The starting design is a 117-residue nanobody that sits against helices and loops of a probable molybdenum cofactor guanylyltransferase from Planctomycetota. The structures and binding effects described here are a prediction model's plausible estimates, and none has been measured.

Target: MAPPRSLALRVGAVVLCGGRSSRMGTSKALLPVGREVMLQRVCRVLAPLVHTITVVAAEGQELPDLSNEWLSTTTSRPLSCMSREMLAGDEPFIRVVRDPVECRGPLAGLAVGLADLLGEVDCVYVSACDTPLLRPEFVAAMIDSLEGAEIAVPFDGQFHHPLAAVYRISVLPRIEELLAADRLRPVYLFEKCRTREIPVADLRRVDASLDSLCNANTPEEYASVLARLVGEETP

Starting binder: QVQLQESGGGLVEAGGSLRLSCLGSGLDFSFYIMGWFRQAPGKEREFVASITGFQRITNYADSVKGRFTISRDNAKNTVYLQMSSLKPEDTAVYYCAGRRYSGEYVWGQGTQVTVSS

Here is the predicted structure of the unmutated complex.
């Protein structure tokens, strides 16, 4: 029995984790957020929604435990959305790839992540590692918004959120062309592809405060995130 | 293990109504696109209706639009199919199905619906 076309997409995730030279002076991926670190929290939220996760990191970047063992213990709520057998397997659910070319922007990182997932998924949700308030409802809404387009990206009327967006694997050649032409801004990709700009107002229906778009880029933002997470952890 | 169990099937007269339920165990329905499919004797299994987990976006086969309503209660891990204005052509085994965005499917065993003329 063939499933309906709208139910056929296999979704992966790419988490862009580079930028050890960040303005905070330490890797944001390792900043504590409750009982885990920032990268772990983003991956934990994505895991029940995707086939696999590819973390794109800089060479030499220190990363936390992302093993299947860690993931299975972290999802202490019933593993109703993930098979224990899948997490106990030899293949890592979360894979790490290293980008040897630093500071070429998010398109370069995205290209590395998409290349790792060729042949395995139809599209990816792309996340930064510094969005610790990411909500699964937001991710699902973005995936649902892709429909027949090649890209679905939040748009507030002025700025896109390219690291909170869904990309078909098929956009990779256009990214490679842009990178070869040294055109590094994500907007160049959006102009070249069938792109749905999803008004952020529409996303408030599933994420009223737009928590999923909240970056922890500064010490003040990080402190605010920590204050909002008090009491959200479930043993 | 992840399992789906349908209920609510039976015999009903044409023009009548019936409500199917599908209870999931071993899974969190919020992460699944849930749906109903049906298979009449000698025919291929066909799509009836679907509903997404968080946004509850619905989709219906043309043959049932306006007569069937899919809904879900994520707290109870249950999806429903309210069938109204039933026709003999609706006679089939109805299957509950769920799909994760990862591409994984899970199927129920089915429940018989028979519409008499």
């Amino acid at each position: 029995m063939a499933p309906p076309r709208s139910l056929a997409l296999r979704v992966g995730a790419v988490v862009l984790c580079g930028g050890r030279s960040s303005r905070m002076g330490t890797s944001k991926a390792l900043l504590p957020v409750g009982r885990e670190v920032m990268l772990q929290r983003v991956c934990r939220v994505l895991a029940p929604l995707v086939h696999t996760i590819t973390v794109v990191a800089a060479e030499g970047q220190e990363l936390p435990d992302l093993s299947n063992e860690w993931l299975s213990t972290t999802t202490s709520r019933p593993l109703s959305c993930m098979s224990r057998e899948m997490l106990a397997g030899d293949e890592p659910f979360i894979r790490v790839v290293r980008d040897p070319v630093e500071c070429r922007g998010p398109l370069a990182g995205l290209a590395v992540g998409l290349a790792d997932l060729l042949g395995e998924v139809d599209c990816v949700y792309v996340s930064a590692c510094d969005t610790p308030l990411l909500r699964p409802e937001f991710v699902a809404a973005m995936i649902d918004s892709l429909e027949g387009a090649e890209i679905a990206v939040p748009f507030d009327g002025q700025f896109h959120h390219p690291l909170a967006a869904v990309y078909r694997i098929s956009v990779l050649p256009r990214i490679e062309e842009l990178l070869a032409a040294d055109r590094l801004r994500p907007v160049y990709l959006f102009e070249k592809c069938r792109t749905r700009e999803i008004p952020v107002a529409d996303l408030r229906r599933v994420d009223a405060s737009l928590d999923s778009l909240c970056n922890a880029n500064t010490p003040e933002e990080y402190a605010s995130v920590l204050a909002r997470l008090v009491g959200e952890e479930t043993p | 293990q992840v399992q789906l169990q349908e209920s609510g099937g039976g015999l009903v007269e044409a023009g009548g109504s019936l409500r199917l339920s599908c209870l999931g165990s071993g899974l969190d329905f919020s992460f699944y696109i849930m749906g109903w499919f049906r298979q009449a004797p000698g025919k291929e299994r066909e799509f009836v209706a679907s509903i997404t987990g968080f946004q509850r976006i619905t989709n219906y086969a043309d043959s049932v639009k306006g007569r069937f309503t899919i809904s879900r209660d994520n707290a109870k891990n249950t999806v429903y199919l309210q069938m109204s204005s039933l026709k003999p052509e609706d006679t089939a085994v109805y299957y509950c199905a769920g799909r994760r965005y990862s591409g994984e499917y899970v199927w129920g065993q089915g429940t018989q619906v028979t519409v008499s003329s």

Numbering runs sequentially along each chain, without an antibody scheme. The binder's framework residues Phe37, Arg45, Phe47 and Trp107 cradle the target's N-terminus at Met1 and Pro4. CDR2 lies along target helix residues Glu137 to Asp144, while CDR3 reaches from that helix to the target's Pro48 to His51 stretch and its loop around Leu7.

The first step is Asp28Asn + Arg100Asp + Gly103Tyr. Arg100 hydrogen-bonds to the backbone of target Pro48, while the other two have no steady partner. On a quick pass, the combination is predicted to hurt binding badly, and the binder can no longer be placed reliably. Charge reversal at 100 or bulk at 103 could be responsible, but the effects cannot be separated.

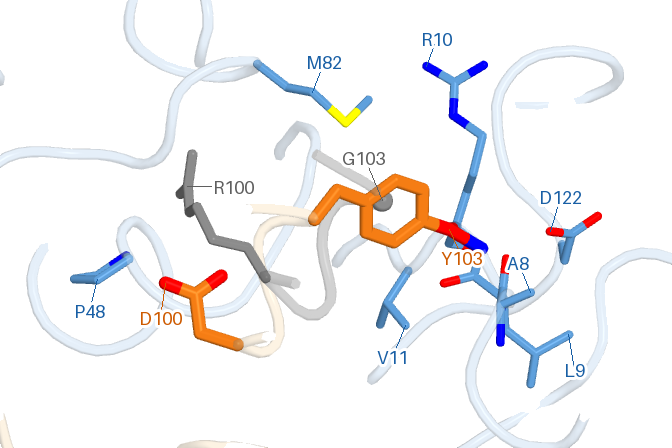
Gly103Tyr and Arg100Asp, with old side chains gray and new ones orange, near target Leu9, Arg10, Val11 and Pro48 in blue. Each close-up shows one of several predicted models, with close polar atoms joined by dashes; only those that persist from model to model count as bonds in the text.

Gln55Leu replaces a CDR2 glutamine resting on target Ala141. Frankly, the modelled mutant looks like a step backward, and the template stays. Leucine keeps that contact, and binder Ile57 and Arg99 even gain packing, so the contacts do not explain the loss.

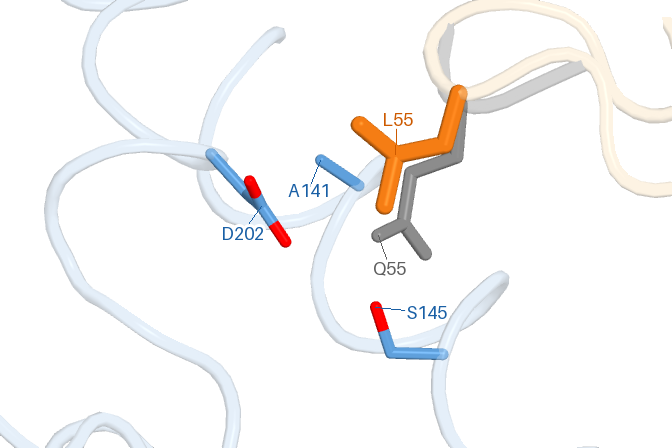
Gln55Leu near target Ala141, Ser145 and Asp202, with the old binder laid onto the new pose.

Ser102Thr adds a methyl group to a CDR3 serine lying against target Val50 and His51. Once it is introduced, the predicted interaction weakens sharply, and the mutation is dropped. No dependable pose remains, perhaps because the branched side chain fits poorly in this version of the loop.

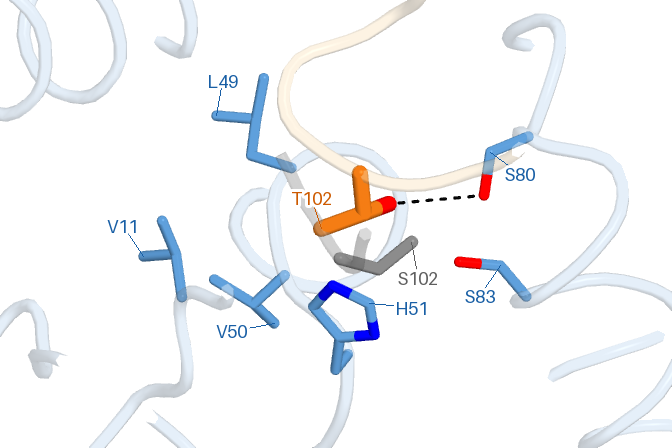
Ser102Thr beside target Leu49, Val50 and His51.

Tyr105Ile changes a CDR3 residue that touches target Pro3 and hydrogen-bonds to the backbone of target Leu7. It is expected to leave the complex about as stable as before, and the template keeps tyrosine. Isoleucine packs against Leu7 instead, so a nonpolar contact may offset what is lost.

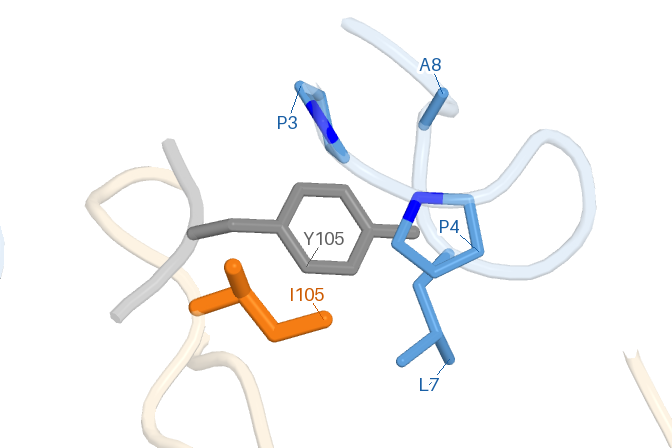
Tyr105Ile beside target Pro3, Pro4, Leu7 and Ala8.

Phe31Leu + Phe54Arg replaces two aromatic rings: Phe31 in CDR1 lies on target Leu49 and Pro136, and Phe54 in CDR2 on target Glu137 and Ala140. Predicted binding is severely impaired, and the pair is discarded. The binder finds no convincing position, suggesting that at least one ring matters, even though arginine might seem a match for the target's glutamate.

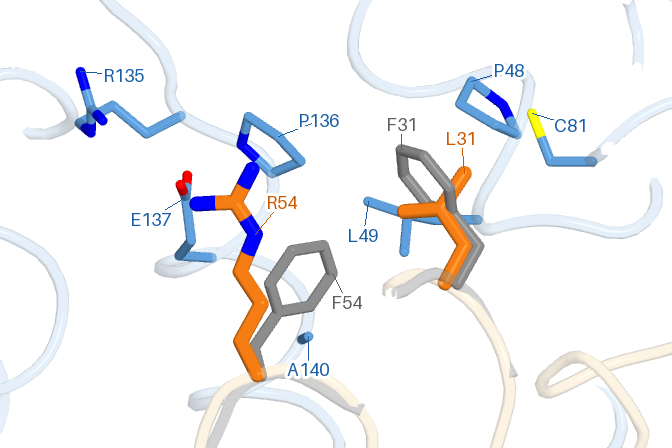
Phe31Leu + Phe54Arg laid onto the earlier pose, near target Leu49, Pro136, Glu137 and Ala140.

Phe31Leu + Tyr101Phe couples the same CDR1 change with removal of a CDR3 hydroxyl. Tyr101 nestles against target Leu49, Ala140, Ile143 and Asp144, hydrogen-bonding to the last. The computed verdict is strongly unfavorable, with no trustworthy pose, and the template stands. Losing that bond may be costly, but Phe31Leu could also account for both this result and the previous one.

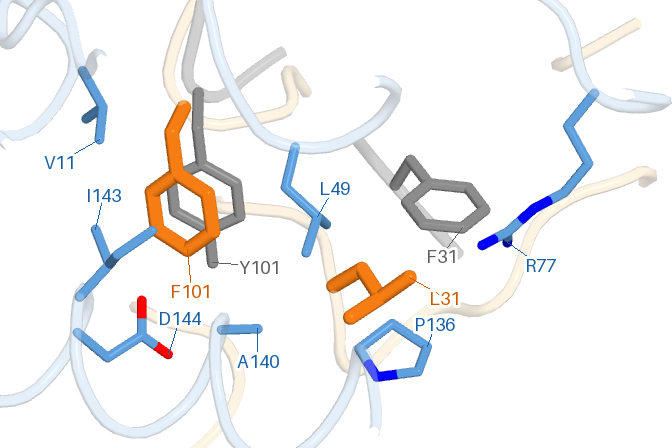
Phe31Leu + Tyr101Phe among target Leu49, Pro136, Ala140, Ile143 and Asp144.

Leu27Ser alters a CDR1 residue with no lasting target contact. At first look, the prediction is that it helps binding, and this becomes the template. Serine makes no steady contact either, but its neighbour Asp28 gains a salt bridge to target Arg77. The smaller, polar residue may let the loop settle so that the charges meet.

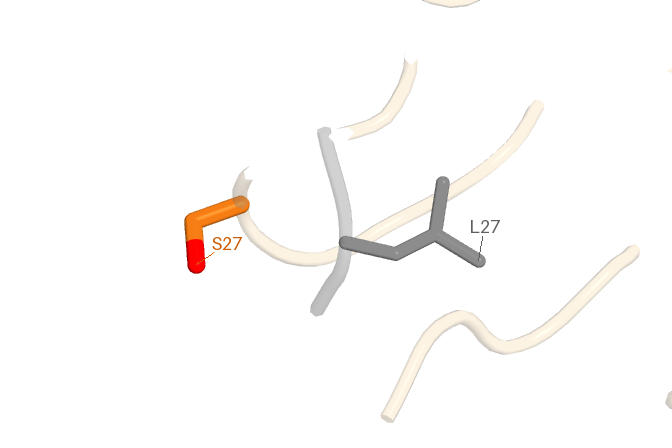
Leu27Ser, with the old binder laid onto the new pose and no target residue close enough to draw.

Ser102Tyr + Glu104Ser returns to CDR3. In this template Ser102 touches target Val50 and His51 and hydrogen-bonds to the Val50 backbone, while Glu104 has no steady partner. The modelled mutant looks like an improvement, and both mutations are carried forward. Tyr102 spreads over target Pro48 to His51 and Met86, bonding to the Pro48 backbone, as binder Arg100 now does again. Binder Tyr101 also gains packing and a backbone-to-backbone hydrogen bond with target Val11. The ring's broader coverage plausibly helps, though removing the charge at 104 may contribute too.

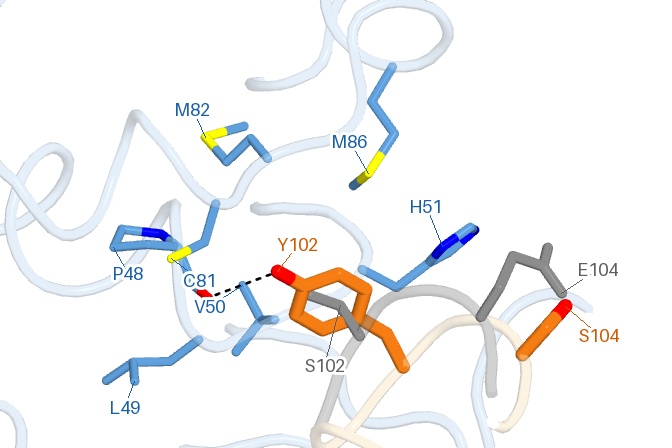
Ser102Tyr + Glu104Ser near target Pro48, Leu49, Val50, His51 and Met86.

Next comes Gln55Leu + Arg99Ser + Ser104Glu. Gln55 now touches target Ala141 and hydrogen-bonds to target Ser145 and, through its backbone, Asp144. Arg99, in CDR3, rests on target Ala8 and bonds to the backbone of target Leu7 and Leu9, while Ser104 has no steady contact. With these introduced, the computed interaction weakens, and the template is retained. Leu55 keeps only Ala141, Ser99 engages only Leu7, and Glu104 grazes target Mer82's side of the interface. Lost hydrogen bonds or the restored charge may outweigh a new bond from binder Asn59 to target Glu147.

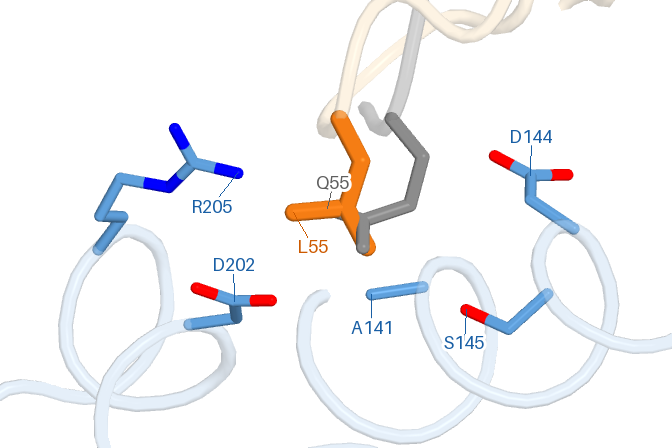
Gln55Leu near target Ala141, Asp144 and Ser145.

Arg99Asn + Tyr102Leu shortens the arginine holding the target's Leu7 to Leu9 backbone and replaces the ring covering its Pro48 to His51 stretch. The pair is expected to weaken the complex greatly and is set aside. Asn99 bonds only to target Leu7, Leu102 touches only target Val50, and binder Tyr101 loses its hold on target Ala140. CDR3 seems to loosen at several points together.

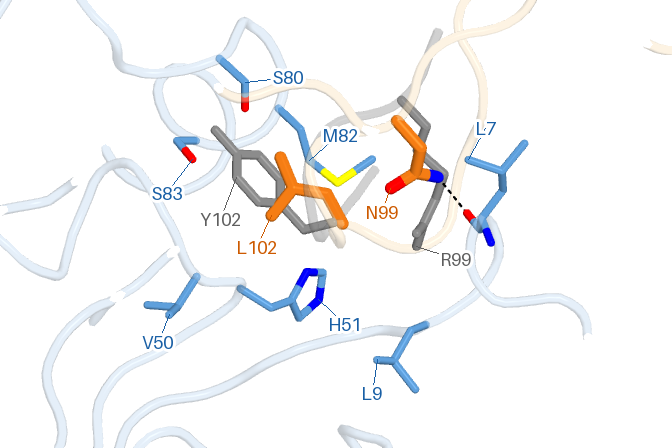
Arg99Asn + Tyr102Leu near target Leu7, Leu9, Val50 and His51.

Gln55Leu + Arg99Ser + Tyr102Thr changes the residues meeting the target's helix at Ala141, its Leu7 loop and its Pro48 to His51 stretch, respectively. Predicted binding is improved, and all three enter the template. Leu55 rests on target Ala141, Ser99 on target Leu7, and Thr102 on target Val50, with its backbone bonding to target His51. Binder Phe47, Ile57 and Ala97 gain packing on target Ser6, Asp144 and Pro4, respectively. Each of these new residues has appeared in a losing variant, so context evidently matters; together they may let the binder reseat itself.

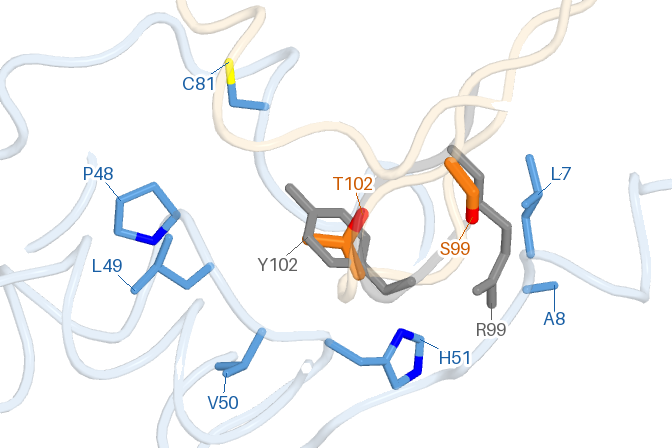
Arg99Ser and Tyr102Thr near target Leu7, Ala8, Val50 and His51.

Leu55Tyr puts an aromatic ring where leucine meets target Ala141. The prediction is strongly unfavorable, so leucine stays. No reliable pose emerges, possibly because tyrosine is too bulky for this spot on the helix.

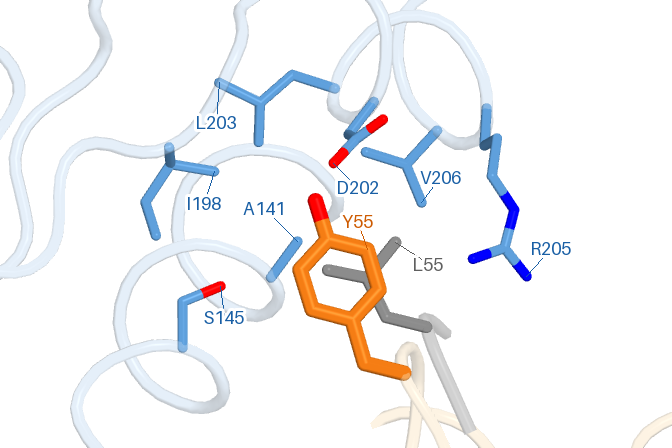
Leu55Tyr among target Ala141, Ser145, Asp202, Arg205 and Val206.

Leu55Ile + Ser99Pro changes the residues lying on target Ala141 and Leu7. A quick reading of the prediction says it hurts binding badly, and the template is unchanged. The binder's placement becomes uncertain. Proline may distort the CDR3 backbone, or isoleucine's branching may fit the helix poorly.

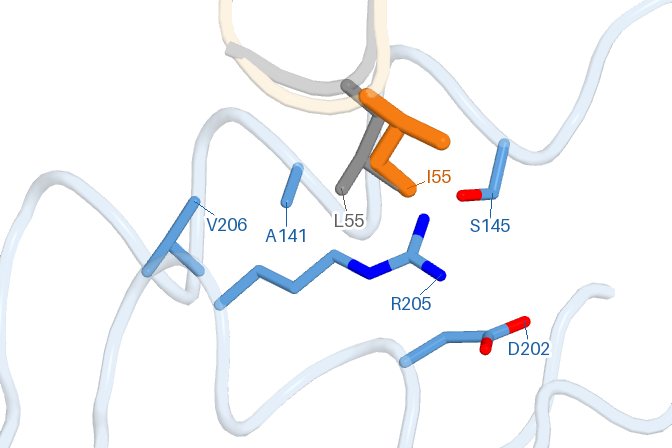
Leu55Ile near target Ala141, Ser145, Asp202 and Arg205.

Arg100Thr removes a CDR3 arginine that bonds to the backbone of target Pro48 but sits near the like charge of target Arg77. In the model this looks like a setback, and arginine is kept. Threonine only brushes target Leu9, Ser80 and Cys81, and the recent packing by binder Phe47, Ile57 and Ala97 disappears, although other contacts form. Arginine's reach to that backbone is probably worth more than the repulsion costs.

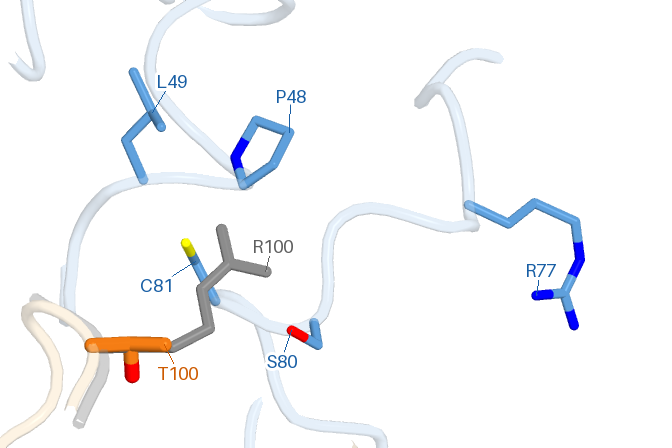
Arg100Thr near target Pro48, Arg77, Ser80 and Cys81.

The best design overall carries Leu27Ser + Gln55Leu + Arg99Ser + Ser102Thr + Glu104Ser. It is predicted to bind far better than the start, with a confidently modelled interface.

Final binder: QVQLQESGGGLVEAGGSLRLSCLGSGSDFSFYIMGWFRQAPGKEREFVASITGFLRITNYADSVKGRFTISRDNAKNTVYLQMSSLKPEDTAVYYCAGSRYTGSYVWGQGTQVTVSS

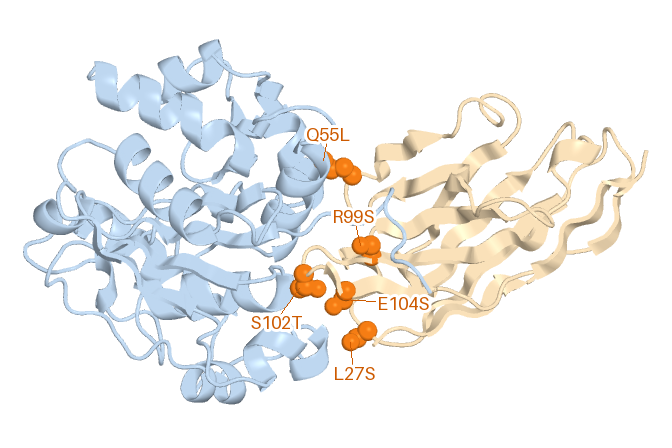
The whole final complex, with the target pale blue, the binder pale orange and side chains that differ from the start as orange spheres.

For this target, the predictions favor aromatic binder residues at 31, 54 and 101, covering target Leu49 and the helix from Pro136 to Asp144, with Tyr101 hydrogen-bonding to target Asp144 and Val11. That case rests on contacts and paired mutations. They also favor serine at binder position 27, beside an Asp28 that pairs with target Arg77, and arginine at 100 to reach the target's Pro48 backbone. The framework aromatics and Tyr105 hold the target's N-terminal segment, although isoleucine serves about as well at 105 in the starting design.

Binder positions 55, 99 and 102 are best treated as a set: leucine, serine and threonine are favored together, alongside Ser27 and Ser104, whereas Leu55 or Thr102 alone sets the starting design back. The predictions argue against tyrosine at 55, threonine at 100, the pairs Ile55 with Pro99 and Asn99 with Leu102, and combinations that strip aromatic rings from the face meeting the target's helix.